Q: The target here is an acyl-CoA thioesterase from Verrucomicrobiota, and the binder is a nanobody. Both are numbered sequentially along the chains shown.
Target sequence: MEASIKIKVPFYDLDPMNVVWHGNYVKYFEQARCALLNELQFNYPEMAKMGYAFPVVKMEVKYIRPSEFEQEILVKAKLVDSENYLHVKYLITDAVTGAKICEAQTKQMCVSLTKKTSYFELPTEVLKKLKSI
Starting nanobody: QVQLQESGGGLVQSGGSLRLSCAASRNISIFFVIGWYRQAPGNQRELVASIVDKGYIGYVDSVKGRFTISRDIAENTVYLQMNSLNPEDTAVYYCKGEDYSDIDDPEYWGKGTQVTVSS

Modelled complex:
Amino acid sequence: MEASIKIKVPFYDLDPMNVVWHGNYVKYFEQARCALLNELQFNYPEMAKMGYAFPVVKMEVKYIRPSEFEQEILVKAKLVDSENYLHVKYLITDAVTGAKICEAQTKQMCVSLTKKTSYFELPTEVLKKLKSI
Amino acid sequence: QVQLQESGGGLVQSGGSLRLSCAASRNISIFFVIGWYRQAPGNQRELVASIVDKGYIGYVDSVKGRFTISRDIAENTVYLQMNSLNPEDTAVYYCKGEDYSDIDDPEYWGKGTQVTVSS
């Protein structure tokens, strides 16, 4: 399962070198992840209705090329099969040339909102949502 | 190993049209990006048009509104419809595919097809 969004880089995401500040890529990952979760009908409101939260517990980012003001970039989020985490991989490319800009991944742990406990293995009802495709 | 072969080039008068084809020896769905580049004499090779991922289309400004890129996955072919041609479009046109699913991100080029636009 995967989803993509296209972003036109806004001026306020730039650092003093006129490229996207490295931390702002995390916002782009989240936007693509939300698009993916919407396709699964399992975005954050649906998680909360089921009694769960999914904090990010690990993130890895590889910065390959910079991106600039008004550059159009494609942010792709792909669900990775996992019994233990909501695991998502990301690829950011120039939307015109297809050149790689950034690669990343996140892992989110399932936490019960009522019991205040973490799940080492994903609950069955969560696994069904992740595999509903 | 993928082979790309362009066809459809030739001589055309200013204001005319040509359609280029790029036939792939294997399934073009393996390419994260596939598209057209051109090189005029004395210049560097430049991007013209591309299809990125599952269908995001990009054009350089100089061809927007005149050129249309498309693909036929069943025929393993990518097309470039070139309308309202002018002498500045004269170049060798190359097809390029990039496969980001492999370890070294291989890229593949066709041999090129000449487009000449007379005034």
What is this target, and where does the nanobody sit on it?

A: Acyl-CoA thioesterases are enzymes that split acyl-CoA into a free acid and coenzyme A; the sequence shown may be one domain of this one. The site combines strand residues, including Glu2, Ser4, Leu74, Lys76, Leu91 and Thr93, with a loop running from Ala95 to Lys100. It therefore offers greasy patches, charges of both signs and exposed loop backbone.

Q: How does the starting nanobody use that site, and how firm is the evidence?

A: In CDR1, Phe32 lies against the target's Leu91 and Thr93, and Val33 against Gly98. Framework Leu47 covers Val96 and Thr97. In CDR2, Ser50 hydrogen-bonds to Val96 backbone, while Asp53 and Lys54 form salt bridges with Lys76 and Glu2. In CDR3, Tyr100 reaches Gly98 and Lys100, and Asp105 pairs with Lys100. All of this is computed: nobody measured binding, and both the structures and the effects of mutations come from a model's predictions.

Q: Trial 1 combines Tyr56His in CDR2 with Tyr100His in CDR3. What do the tyrosines do, and what follows?

A: Tyr56 rests on the target's Ser4 and Leu74. Tyr100 touches Gly98 and Lys100, and its side chain hydrogen-bonds to Gly98 backbone. The pair is predicted to weaken binding severely, so the parent remains the starting design. The model finds no dependable placement for either histidine. Histidine is smaller and more polar than tyrosine, which may cost contact, but the two changes cannot be separated.

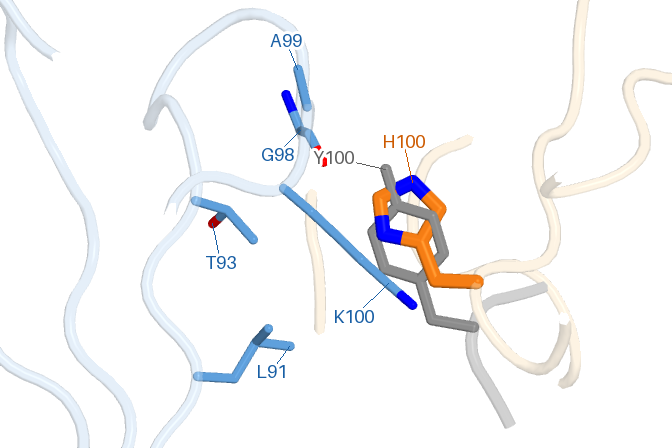
Tyr100His, with the old side chain in gray, the new one in orange and the target's Leu91, Thr93, Gly98, Ala99 and Lys100 in blue. Only one of the repeated predictions is pictured each time, with dashes for its possible hydrogen bonds; the text counts only contacts that most of the models share.

Q: Trial 2 makes two neighbouring CDR1 residues polar: Phe32Gln and Val33Ser. What is at stake?

A: Phe32 covers the target's Leu91 and Thr93, and Val33 meets Gly98. With both replaced, the modelled interface deteriorates drastically, and the parent is unchanged. Neither new side chain can be placed with confidence. Losing greasy surface beside Leu91 is a likely cause, though the share owed to each mutation is unknown.

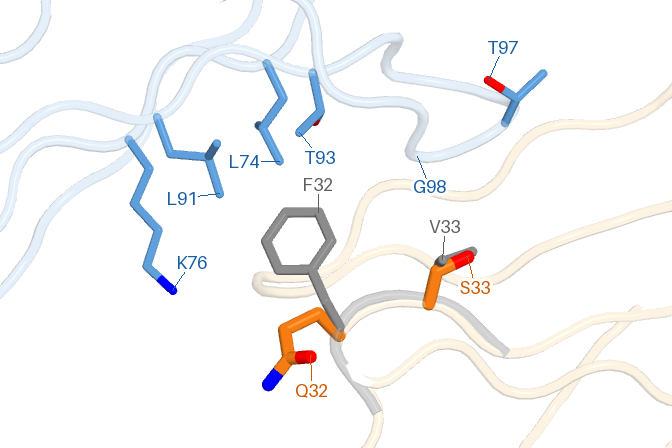
Phe32Gln and Val33Ser laid onto the parent's pose, with the target's Leu74, Lys76, Leu91, Thr93, Thr97 and Gly98.

Q: Trial 3 stays in CDR2, with Val52Ile and Tyr56Gln. One adds a little greasy bulk; the other trades an aromatic ring for an amide. What happens?

A: Val52 touches the target's Leu74 and Gly98, and Tyr56 touches Ser4 and Leu74. Together the mutations are predicted to improve binding clearly, and both are carried into a new parent. Ile52 now spans Ala95 to Gly98, while the Gln56 side chain hydrogen-bonds to Ala95 backbone. Asp53 loses its hydrogen bond to Ser4. The fuller engagement of the loop probably outweighs that loss.

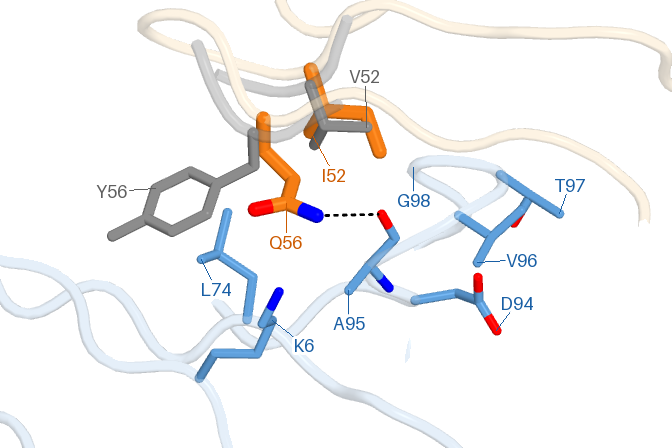
Val52Ile and Tyr56Gln, with the target's Lys6, Leu74, Asp94, Ala95, Val96, Thr97 and Gly98.

Q: Trial 4 adds a hydroxyl in CDR1 with Phe32Tyr, and swaps Gly55 for threonine in CDR2. Does either matter?

A: Phe32 still covers the target's Leu91 and Thr93; Gly55 has no steady contact. The modelled interface improves clearly, and Phe32Tyr and Gly55Thr both join the parent. Yet Tyr32 meets the same two residues and Thr55 meets none, so the contacts do not explain the gain.

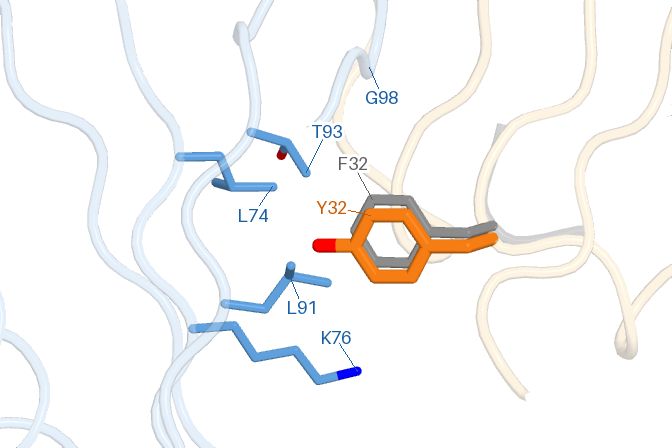
Phe32Tyr, with the target's Leu74, Lys76, Leu91, Thr93 and Gly98.

Q: Trial 5 pairs Asp53Leu with Tyr100Phe. What would each remove?

A: Asp53 forms a salt bridge with the target's Lys76, despite having Glu2's like charge nearby. Tyr100 touches Lys100 and hydrogen-bonds to Gly98 backbone. The double mutant is expected to hurt binding badly, and the parent stays. No trustworthy pose emerges for either new residue. Leucine cannot pair with a lysine and phenylalanine has no hydroxyl, so either loss could contribute.

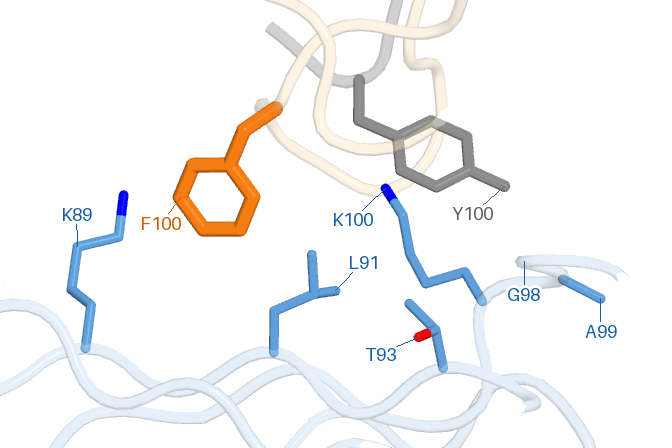
Tyr100Phe, with the target's Lys89, Leu91, Thr93, Gly98, Ala99 and Lys100.

Q: In trial 6, Gln56Lys brings a positive charge and Tyr100Glu a negative one. How do they fare?

A: Gln56 touches the target's Leu74 and Ala95 and bonds to Ala95 backbone; Tyr100 keeps its Gly98 and Lys100 contacts. Binding is predicted to be heavily impaired, leaving the parent as it was. Neither replacement settles into a reliable position. Glutamate could in principle attract Lys100, but it lacks tyrosine's aromatic ring, and that may matter more here.

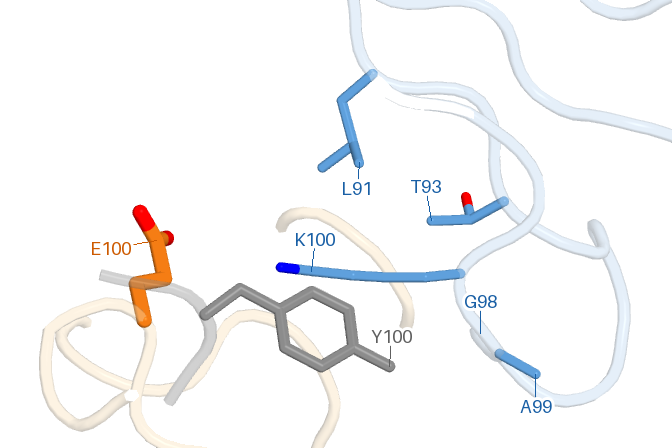
Tyr100Glu laid onto the parent's pose, with the target's Leu91, Thr93, Gly98, Ala99 and Lys100.

Q: Trial 7 tests acids: Gln56Asp, and Asp105Glu, which keeps its charge but grows longer. Is that tolerated?

A: Gln56 holds its Leu74 and Ala95 contacts, and Asp105 pairs with the target's Lys100. The modelled interface collapses, and neither mutation is kept. Both acids are left without a confident placement. A charge at 56, beside Leu74 and Ala95, may be unwelcome, but the longer acid at 105 could share the blame.

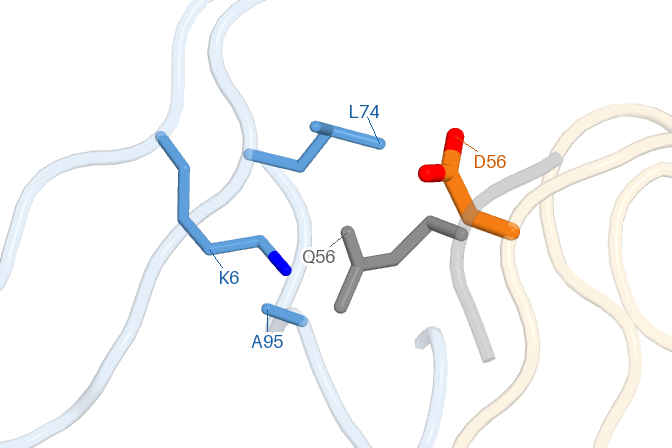
Gln56Asp, with the target's Lys6, Leu74 and Ala95.

Q: Trial 8 puts a ring at one position and removes one at another: Ile52Phe and Tyr100Ile. What is the result?

A: Ile52 touches the target's Ala95, Val96 and Gly98, while Tyr100 holds Gly98 backbone and Lys100. The pair is predicted to weaken binding greatly, so the parent stands. The model commits to no position for either side chain. Phenylalanine may be too bulky for the space at 52, and isoleucine's side chain cannot hydrogen-bond at 100.

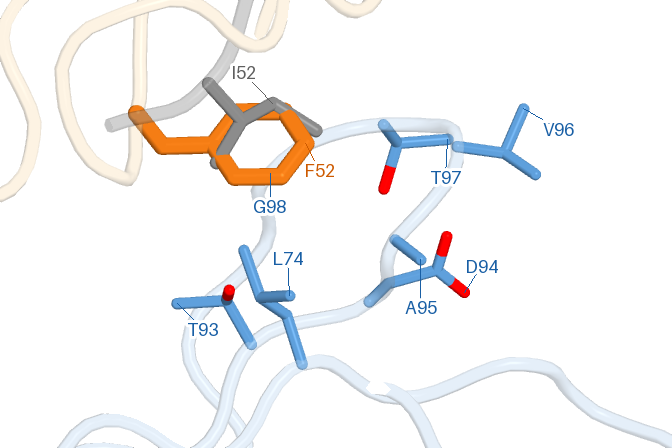
Ile52Phe, with the target's Leu74, Thr93, Asp94, Ala95, Val96, Thr97 and Gly98.

Q: Trial 9 combines Tyr32Glu in CDR1 with Gly58Ile in CDR2. What do those positions contribute?

A: Tyr32 covers the target's Leu91 and Thr93; Gly58 only grazes Ala95 and Val96. The change is expected to hurt binding severely, and the parent is retained. Neither new residue has a pose worth reading. A charged acid is a poor match for Leu91, although added bulk at 58 may also disturb the fit.

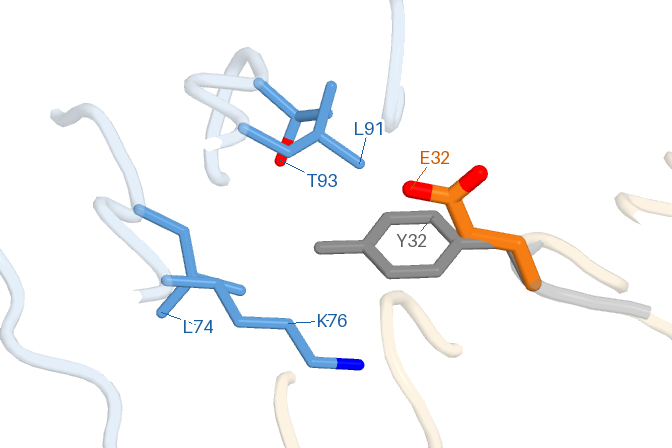
Tyr32Glu laid onto the parent's pose, with the target's Leu74, Lys76, Leu91 and Thr93.

Q: Trial 10 replaces two CDR3 acids with greasy residues, Glu98Val and Asp99Ile. Do they touch the target?

A: Hardly: Glu98 has a glancing contact with the target's Thr97, and Asp99 has nothing steady. Even so, the double mutant is predicted to strengthen binding clearly, and both mutations enter the parent. Val98 and Ile99 make no steady contact either, so the interface offers no explanation.

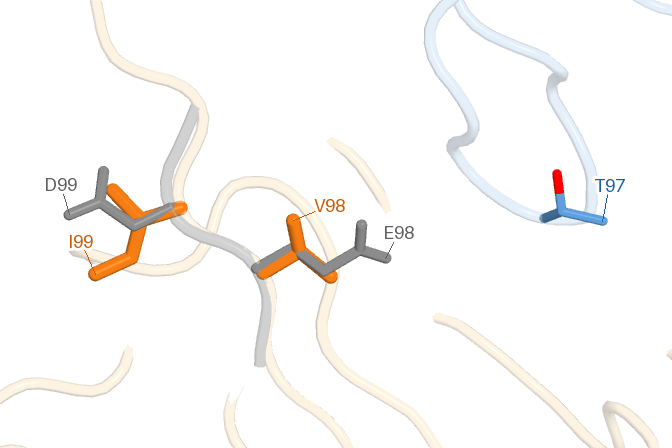
Glu98Val and Asp99Ile, with the target's Thr97.

Q: Trial 11 returns to Tyr100Phe, now beside Asp53Glu, which preserves the negative charge. Does that change the picture?

A: Asp53 still pairs with the target's Lys76, and the Tyr100 side chain now bonds to the backbone of both Gly98 and Lys100. The modelled interface again deteriorates drastically; the parent holds. Neither residue is placed convincingly. Since charge is kept at 53, the missing hydroxyl at 100 is a reasonable suspect, but glutamate's extra length is another.

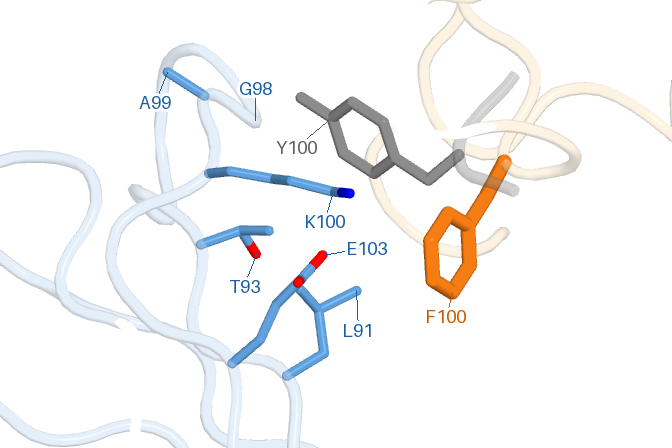
Tyr100Phe laid onto the parent's pose, with the target's Leu91, Thr93, Gly98, Ala99, Lys100 and Glu103.

Q: Trial 12 strips a side chain with Gln56Gly and changes a nearby ring with Tyr59His. What is lost?

A: Gln56 provides the Leu74 and Ala95 contacts, including the backbone hydrogen bond; Tyr59 merely brushes the target's Val96. Binding is predicted to be severely impaired, and the parent does not change. Gly56 makes no steady contact, and His59 brushes Val96 as before. Tyr32 gains a hydrogen bond to Thr93 and Ile52 reaches Leu74, apparently without compensating. Glycine's missing side chain is the likelier cause.

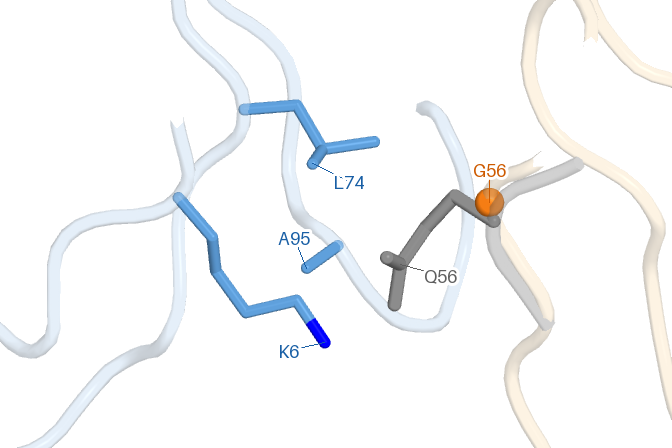
Gln56Gly, with the target's Lys6, Leu74 and Ala95.

Q: Trial 13 is gentle: Tyr32Phe and Ile52Val, each a small trim. Does the interface notice?

A: Tyr32 now touches the target's Lys76 as well as Leu91 and Thr93, and Ile52 covers Ala95, Val96 and Gly98. Predicted binding comes out about level, so the parent is kept. Phe32 drops Lys76, Val52 keeps only Gly98, and Gln56 loses its listed contacts, while Asp53 gains Leu74. Similar greasy character at 32 and 52 may be why the pair is tolerated.

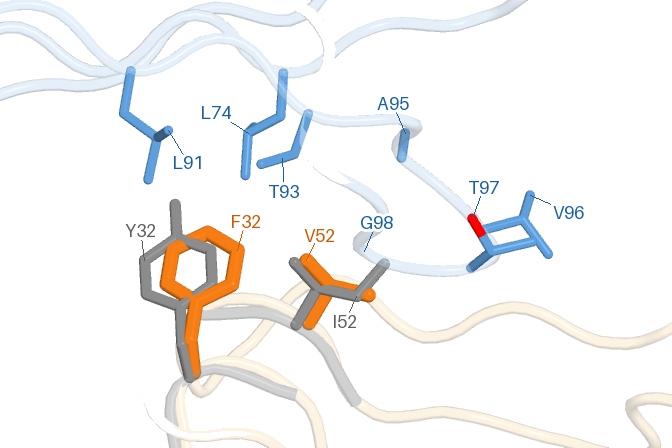
Ile52Val and Tyr32Phe, with the target's Leu74, Leu91, Thr93, Ala95, Val96, Thr97 and Gly98.

Q: Trial 14 sets Tyr32Asp beside Ser50Phe, a small polar residue turned large and aromatic. What follows?

A: Tyr32 covers Lys76, Leu91 and Thr93, and the Ser50 side chain bonds to the target's Val96 backbone. The mutations are predicted to weaken binding very strongly, and neither is adopted. No dependable contacts can be read for them. Aspartate gives up the ring over Leu91, and phenylalanine cannot replace serine's hydrogen bond; either could be responsible.

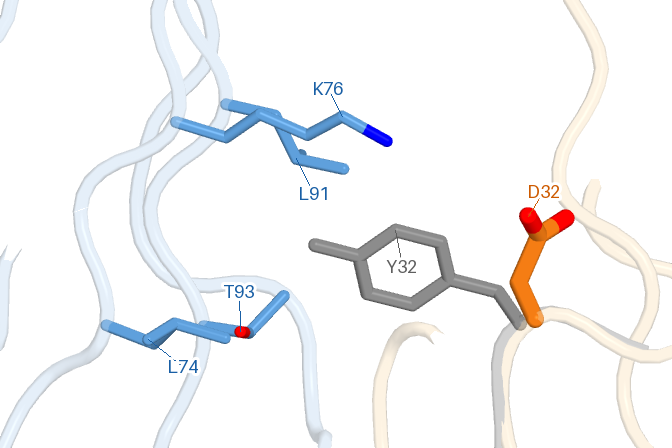
Tyr32Asp laid onto the parent's pose, with the target's Leu74, Lys76, Leu91 and Thr93.

Q: Trial 15 tries Asp53Thr, polar but uncharged, with Gly58Val. Can threonine stand in?

A: Asp53 supplies the salt bridge to the target's Lys76, and Gly58 skims Ala95 and Val96. The modelled interface deteriorates greatly, leaving the parent in place. Thr53 only skims Leu74, and Val58 presses on Val96. New contacts appear from Tyr32, Ile52 and Tyr100, but Leu47 loses Val96 and Thr97, and Ser50 loses its backbone bond. The lost charge pairing and the bulk at 58 are both plausible causes.

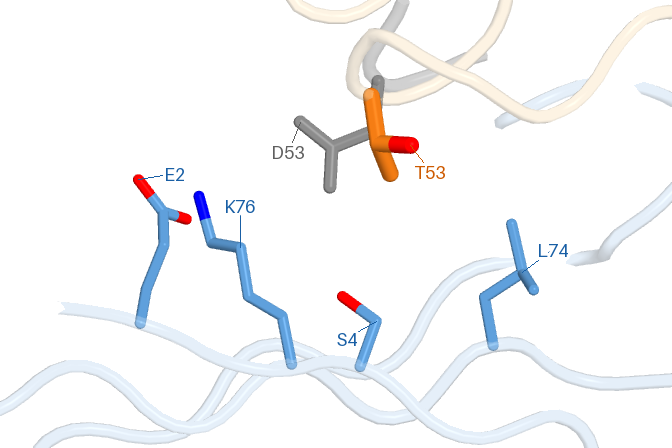
Asp53Thr, with the target's Glu2, Ser4, Leu74 and Lys76.

Q: Trial 16 shortens and neutralizes an acid with Asp105Ser, alongside Tyr59Arg. What becomes of Lys100?

A: Asp105 has a salt bridge to the target's Lys100, while Tyr59 barely meets Val96. The pair is expected to hurt binding, plainly but less than the most damaging trials, and the parent remains. Ser105 keeps a hydrogen bond to Lys100, Arg59 adds little, and Tyr32 bonds to Thr93. Swapping a charge pair for a neutral contact probably explains part of the loss.

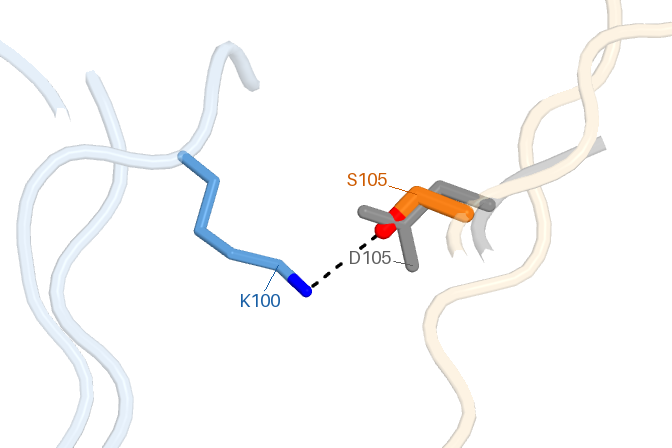
Asp105Ser, with the target's Lys100.

Q: Trial 17 changes adjacent CDR2 residues, Ile52Tyr and Asp53Gly. What does the prediction say?

A: Ile52 covers Ala95, Val96 and Gly98, and Asp53 pairs with the target's Lys76. Binding is predicted to be drastically impaired, and the parent is unchanged. Neither substitute finds a credible position. Tyrosine's size at 52 and glycine's lack of charge at 53 are both possible reasons.

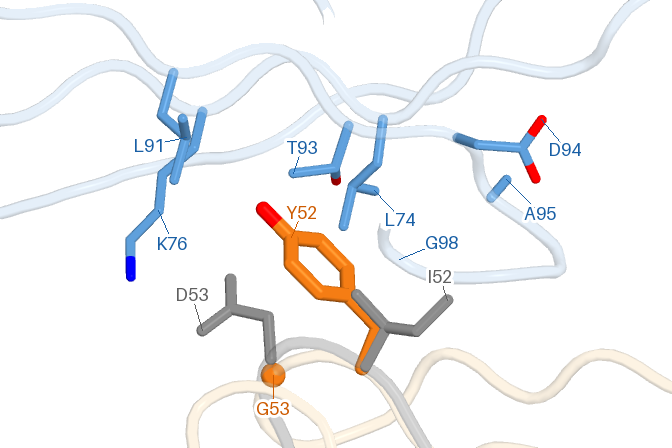
Ile52Tyr and Asp53Gly laid onto the parent's pose, with the target's Leu74, Lys76, Leu91, Thr93, Asp94, Ala95 and Gly98.

Q: Which design is best overall?

A: It is the parent set in trial 10, carrying Phe32Tyr, Val52Ile, Gly55Thr, Tyr56Gln, Glu98Val and Asp99Ile. It is predicted to bind far better than the starting design, with a confidently modelled interface.
Final nanobody: QVQLQESGGGLVQSGGSLRLSCAASRNISIFYVIGWYRQAPGNQRELVASIIDKTQIGYVDSVKGRFTISRDIAENTVYLQMNSLNPEDTAVYYCKGVIYSDIDDPEYWGKGTQVTVSS

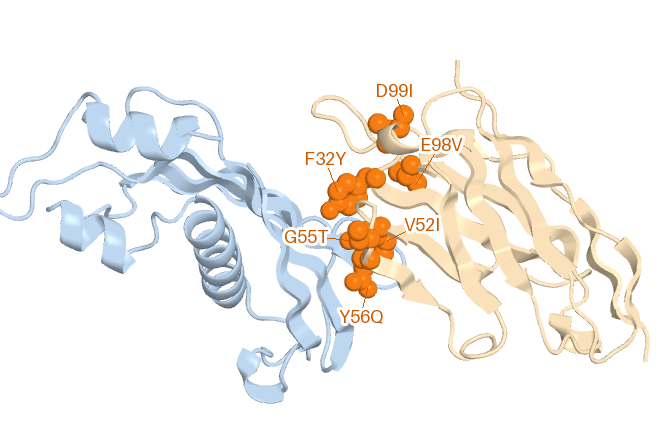
The whole final complex, target in pale blue and binder in pale orange, with side chains that differ from the start as orange spheres.

Q: What, then, does this target want from a binder?

A: The predictions favor an aromatic residue at 32, over the target's Leu91 and Thr93: tyrosine and phenylalanine both serve, while glutamine and the acids fall in their pairs. At 52 they favor a mid-sized greasy residue, isoleucine or valine, over the larger rings. Glutamine suits 56, where its side chain can bond to Ala95 backbone; histidine, lysine, aspartate and glycine all sit in losing pairs.

For charge, they favor keeping aspartate at 53 for Lys76 and at 105 for Lys100. Even glutamate appears only in failed pairs at both positions. Tyrosine at 100 looks valuable for its ring and its bonds to loop backbone, since every replacement there accompanies a large predicted loss. Val33, Leu47 and small Ser50 complete the contact surface, with less evidence: 33 and 50 are each tested once, in a pair, and 47 never.

What to avoid, on these predictions, is charge at 32 or 56, large rings at 52, and added bulk at 58. Because every trial changes two residues, these remain leanings rather than proofs. The gains that include 55, 98 and 99 also show that a mutation can help in the model without touching the target.